# Tuning a minibinder against a Nocardioides acetyltransferase

The target is a GNAT family N-acetyltransferase from Nocardioides.

Target sequence: MTTDAEETLDEATTQTVEVEDGTLEIRLAVTAEDVDAAAHLFENELRPDAVRRFLGHSQHHLLLAYDDDHPVGMLTVIELTYPDRGTEMFIYDMRVAETHRGRGIGHALLDALEPLARDTFCESVWVVTGTGDKNAGARATFKSRGAEEDAERVRYSWRTKVE

Starting binder: SEIFEEIYDELEARGFDEEEIEDFEEFIEEVRELYEEYKEEGMPKEEFIRRLVRLALDSLKELGKRHGSREVAEEFKEFFKYVLRKLQ

Co-folded model of the target and the binder:
């Protein structure tokens, strides 16, 4: 395979993909305007200071799927680099607008992640999703792509005290 | 070198404003350092290409954040592609 830096940058930042019932564009969000236009895809209200910090960190990436310049899907990923394991990518969130589900957009977003993972020397990708019915579609998508379930890990959390 | 002289000439020919030019010059100097490492220290070409693309991606995000416009970000991307093409 011939490695082409120009093509690789294009793949990591913009792809045109065919899905059921049409063509979508998947683009890497690089401005606050990009993120703000996709606010309806986030579960909670966007926080402007968090958006700016997200974009200012080279390890944070947001891929957006557009139907005629309207965001209809998103994939948020964070690079995690460990001194003894290298780099992994954590999928923080993936959403496809209800009106556009069932067209393969989730698969397209995951496919678009591959060039970025390759170019960051990423060795693995992982995601945490809920066990309830509303996440069944996401779980099916990950399983169909060969993801292995890790049922032996437990997530602990606690609130921090801000003084 | 002649390649970087051509890159600077192209930067000036594209009509970016002074602030944009300063940001591109910073990118170009980082690229120069990586290119010298590649040429002088035996870095595999595939690794060089990946690191070069990473520099362009990081710079695109930084410039997009700093200048705030999708149109400007696309202009940055086109110049980065020119640089990548010259070095591979």

All structures and binding outcomes here are computed predictions; nothing has been measured.

## 1. E20->M and K65->N

Per the model, binding moves upward after E20->M and K65->N in the starting binder. In helix 3, N65 keeps lysine's backbone hydrogen bond with target V30 and its packing against target L55, but leaves target G56. Binder position 20 makes no lasting target contact either way. These contacts don't explain the gain, but both swaps enter the parent sequence, the best design so far.

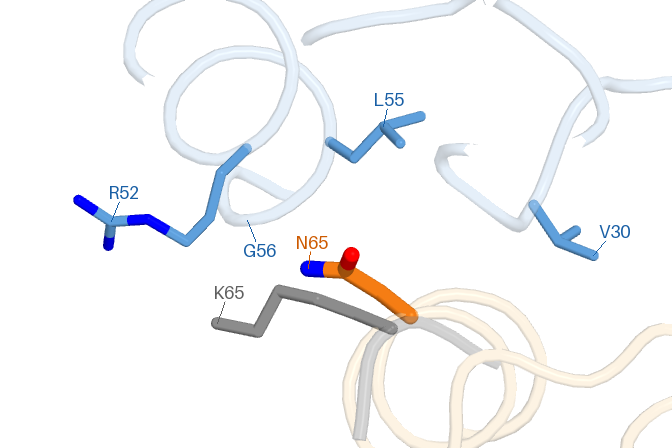
K65->N, with the old side chain gray, the new one orange, and target V30, R52, L55 and G56 blue. These views use one predicted model apiece and draw its polar contacts as dashes; the text follows the consensus of the predictions, so the two can differ.

## 2. V53->L, R54->H and K77->H

The predicted verdict on V53->L, R54->H and K77->H is much worse binding. In the parent sequence, V53 nestles against target A5, T8, L9 and D119, while R54 and K77 form salt bridges with target E79 and D10. Mostly neutral histidine would probably replace those charges poorly, but the variant cannot be placed reliably on the target, so its contacts are unknown.

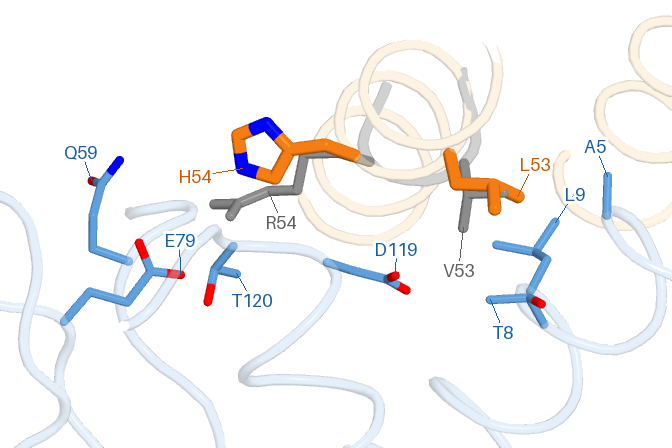
V53->L and R54->H with target A5, T8, L9, E79 and T120.

## 3. L60->Y and S69->K

With L60->Y and S69->K, affinity will probably increase. Binder L60 only grazes target T13, whereas tyrosine rests against both T13 and V30. Binder loop position 69 just brushes target T31 before and after. The larger ring filling space beside helix 3 is a plausible explanation, though the swaps aren't separated here. Both carry forward.

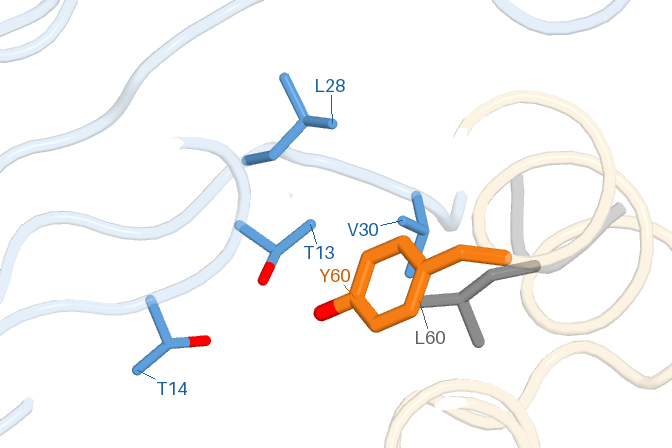
L60->Y with target T13, T14, L28 and V30.

## 4. L57->E and K77->L

The binder bearing L57->E and K77->L is predicted to stick far less well than the parent sequence. Binder L57 lies against hydrophobic target L9 and L116; glutamate instead meets target A12 and D119, bringing negative charges together. Binder L77 still touches target L9 but loses lysine's salt bridge to D10 and hydrogen bond to T13. Either change could hurt on this acidic surface.

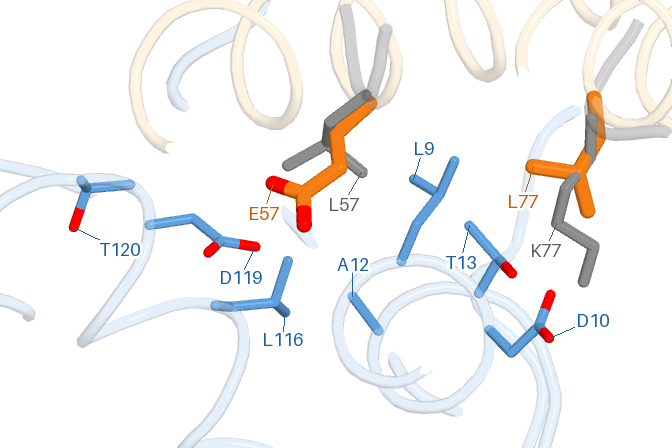
L57->E and K77->L with target L9, D10, T13, L116 and D119.

## 5. V53->N, A56->Y and Y60->W

With the parent sequence as baseline, V53->N, A56->Y and Y60->W sharply lower predicted affinity. The new rings do find partners: binder Y56 reaches target L9, and W60 adds target L28. However, polar N53 gives up valine's snug fit against target A5 and D119, and binder L57 leaves target L9 and L116. The added bulk may keep helix 3 from seating properly.

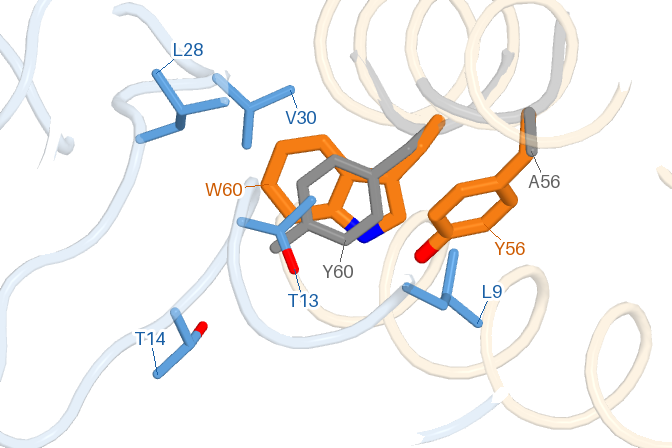
Y60->W and A56->Y with target L9, T13, L28 and V30.

## 6. R54->L and Y60->Q

Versus the parent sequence, the variant with R54->L and Y60->Q is probably a much weaker binder. Binder L54 touches target T120 and F121 but cannot reproduce arginine's salt bridge to E79. Binder Q60 merely skims target L9 and T13, where tyrosine covered T13 and V30. A charge pair and a packed ring vanish together, so both may contribute.

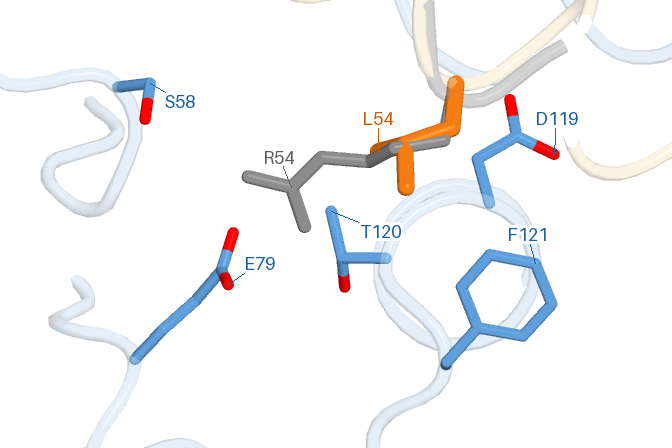
R54->L with target E79, T120 and F121.

## 7. R50->E and G64->S

Modelled binding moves steeply downward after R50->E and G64->S. Binder position 50 keeps its contact with target F121, and S64 settles against target V30, which glycine hardly reached. Binder L57 loses target L116. The contacts don't readily explain so large a drop, though reversing a positive charge near an acidic target may be costly.

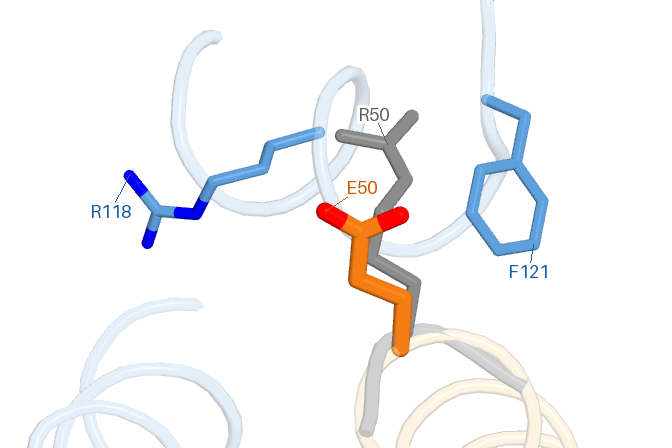
R50->E with target R118 and F121.

## 8. R54->K, K61->Q and K69->Y

For R54->K, K61->Q and K69->Y, the computed verdict is worse binding. Binder K54 stays positive yet loses the salt bridge to target E79, perhaps because lysine has less reach. Binder Q61 retains hydrogen bonds to target H60 and H61 but drops the one to the S58 backbone. Binder position 69 remains marginal beside target T31.

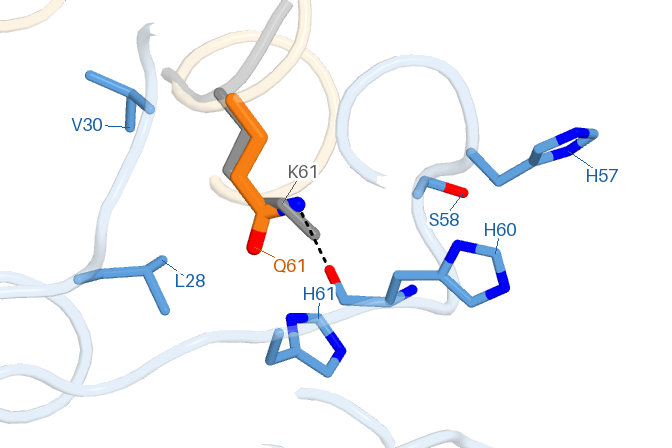
K61->Q with target L28, S58, H60 and H61.

## 9. K61->M and E74->Q

Given K61->M and E74->Q, affinity is expected to decrease. Methionine fits against target L28, S58 and H61, but lacks the amino group with which lysine can hydrogen-bond to target H61 and the S58 and H60 backbones. Binder Q74 also loses glutamate's hydrogen bond to target T14. Packing alone apparently doesn't make up for these polar links.

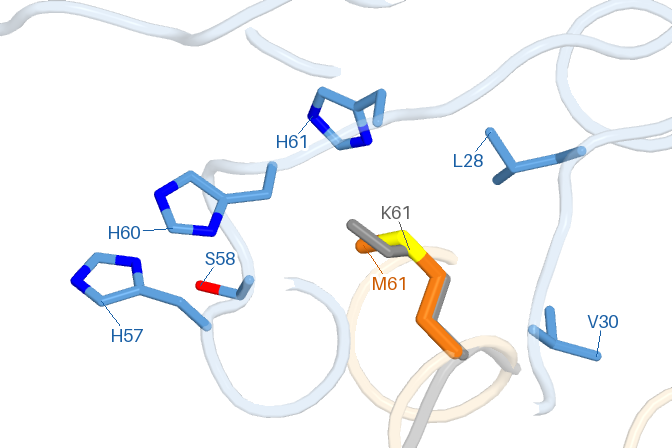
K61->M with target L28, S58, H60 and H61.

## 10. D58->N and Y60->L

A binder carrying D58->N and Y60->L is predicted to hold the target less well than the parent sequence. Binder position 58 only brushes target S58 in either form. Leucine at 60 keeps target T13 but loses V30, consistent with tyrosine being useful because it spans both.

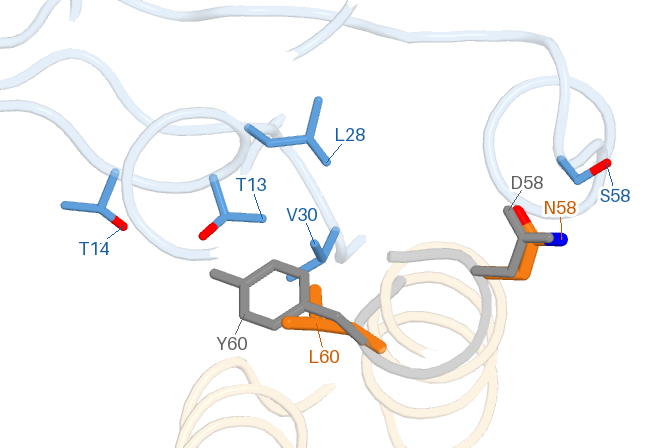
Y60->L and D58->N with target T13, V30 and S58.

## 11. E12->R, F24->L and V72->D

Relative to the parent sequence, E12->R, F24->L and V72->D raise predicted affinity. These binder positions, in helices 1, 2 and 4, have no persistent target contact before or after. Elsewhere, binder V53, A56 and K81 gain packing against target T8, L9 and D10 respectively, while L57 loses target L116 and R70 loses target R27 and V30. A subtle shift of the helices is possible, but the cause is unclear. All three swaps join the parent sequence.

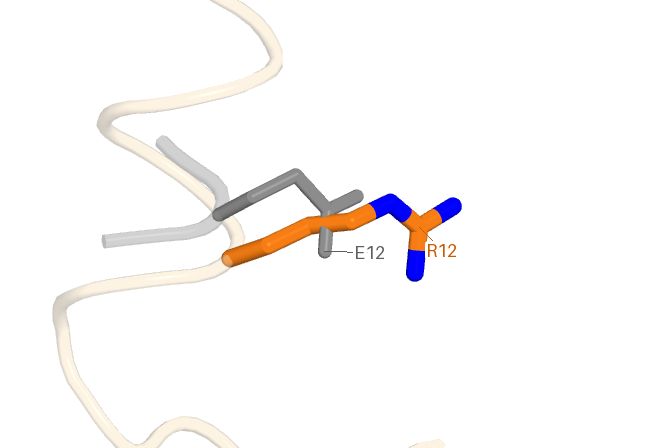
E12->R, with no target residue near enough to draw.

## 12. R54->K, K81->W and L84->N

Against the updated parent sequence, the variant with R54->K, K81->W and L84->N is predicted to be far weaker. Binder K54 keeps the bridge to target E79 this time, but loses arginine's packing and backbone hydrogen bond at T120. On helix 4, W81 forfeits the salt bridge to target D10, and N84 loses leucine's contacts with target A5 and L9. The damage may be spread across both helices.

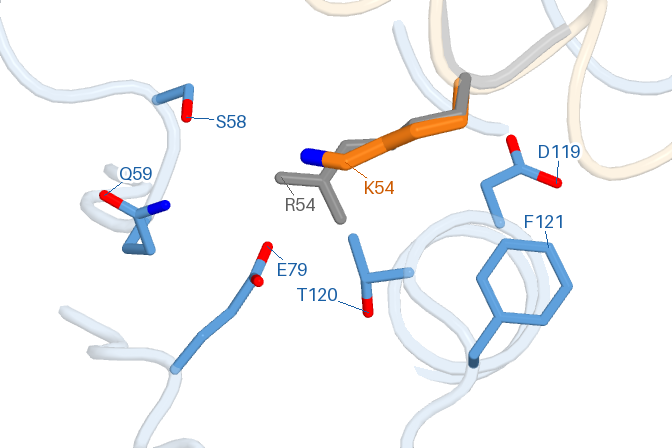
R54->K with target E79, D119, T120 and F121.

## 13. R50->V, R54->Q and Q88->Y

According to the model, binding falls sharply after R50->V, R54->Q and Q88->Y. Binder V50 still touches target F121, and Y88 preserves the contacts with target A5. Neutral Q54, however, loses the salt bridge to target E79 and the hydrogen bond to T120. That makes it the likeliest cause, although binder L84 also slips off target L9.

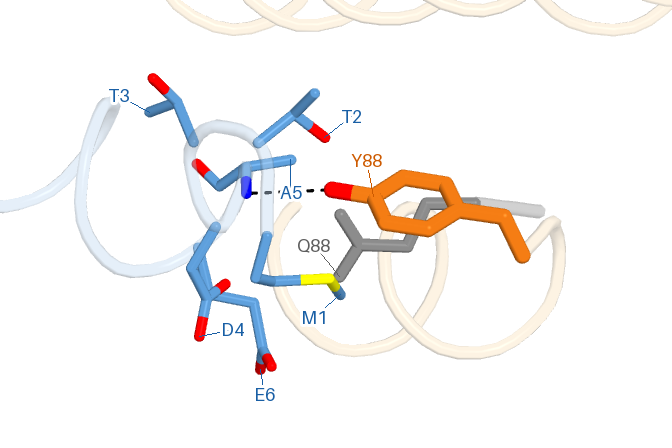
Q88->Y with target T3, D4, A5 and E6.

## 14. R12->E, R51->Y and Y60->L

The prediction for R12->E, R51->Y and Y60->L is much poorer binding. Binder Y51 gains packing against target F121, but L60 holds only target V30 and lets go of T13. Binder R70 also loses its salt bridge to target D34 and hydrogen bond to the L28 backbone. Binder position 12 stays off the interface, though its negative charge might matter at a distance.

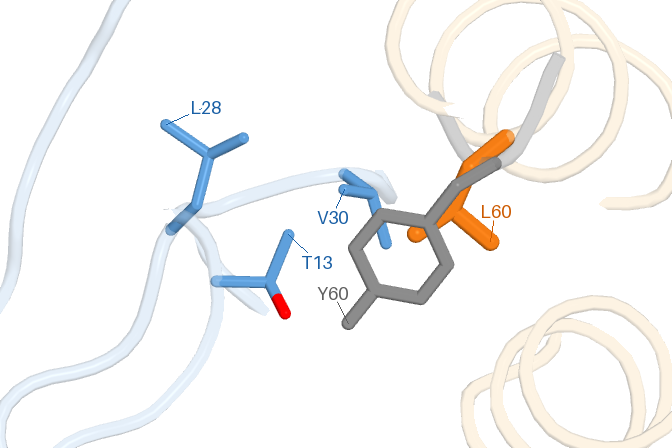
Y60->L with target T13, L28 and V30.

## 15. I49->L and Y60->L

With I49->L and Y60->L, affinity is expected to drop. Binder I49 grazes target A5, while L49 rests on target T3. Binder L60 again keeps target V30 without T13, R70 loses its hydrogen bond to target L28, and K77 leaves target L9. Leucine seems too small to span the patch that tyrosine covers.

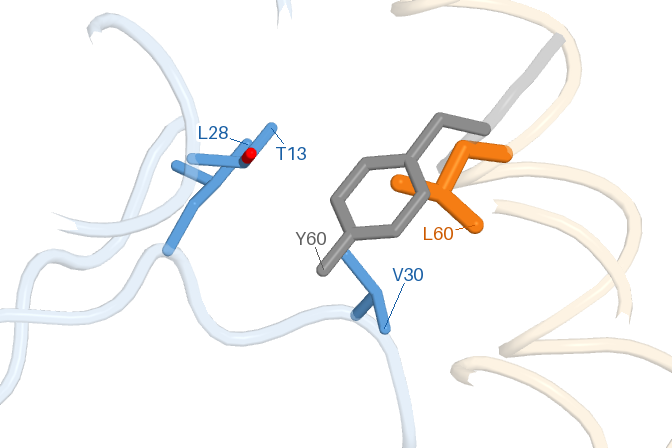
Y60->L beside target T13, L28 and V30.

## The resulting design and what this target wants

The best design is variant 11, predicted to bind far better than the start. It carries E12->R, E20->M, F24->L, L60->Y, K65->N, S69->K and V72->D.

Final sequence: SEIFEEIYDELRARGFDEEMIEDLEEFIEEVRELYEEYKEEGMPKEEFIRRLVRLALDSYKELGNRHGKREDAEEFKEFFKYVLRKLQ

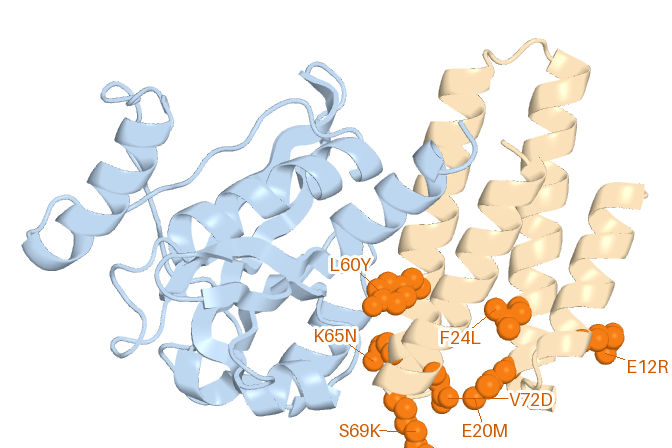
The final complex, with the target pale blue, the binder pale orange, and side chains that differ from the start as orange spheres.

The predictions favor a hydrophobic face on binder helices 3 and 4, with compact nonpolar V53, A56, L57 and L84 around target A5 and L9. At binder position 60 they favor tyrosine, spanning target T13 and V30; variants with leucine, glutamine or tryptophan there all fare worse.

Around that face, they favor long, positive side chains. Binder R54 pairs with target E79, R70 with D34, K77 and K81 with D10, and R85 with E6. Binder K61 hydrogen-bonds to target S58, H60 and H61, and binder R50 rests on target F121.

The predictions argue against acidic residues at binder positions 50 and 57, polar ones at 53 and 84, and trading salt bridges or hydrogen bonds for extra packing. Even lysine looks a poor substitute for R54. Because every variant combines swaps, each of these preferences is an inference.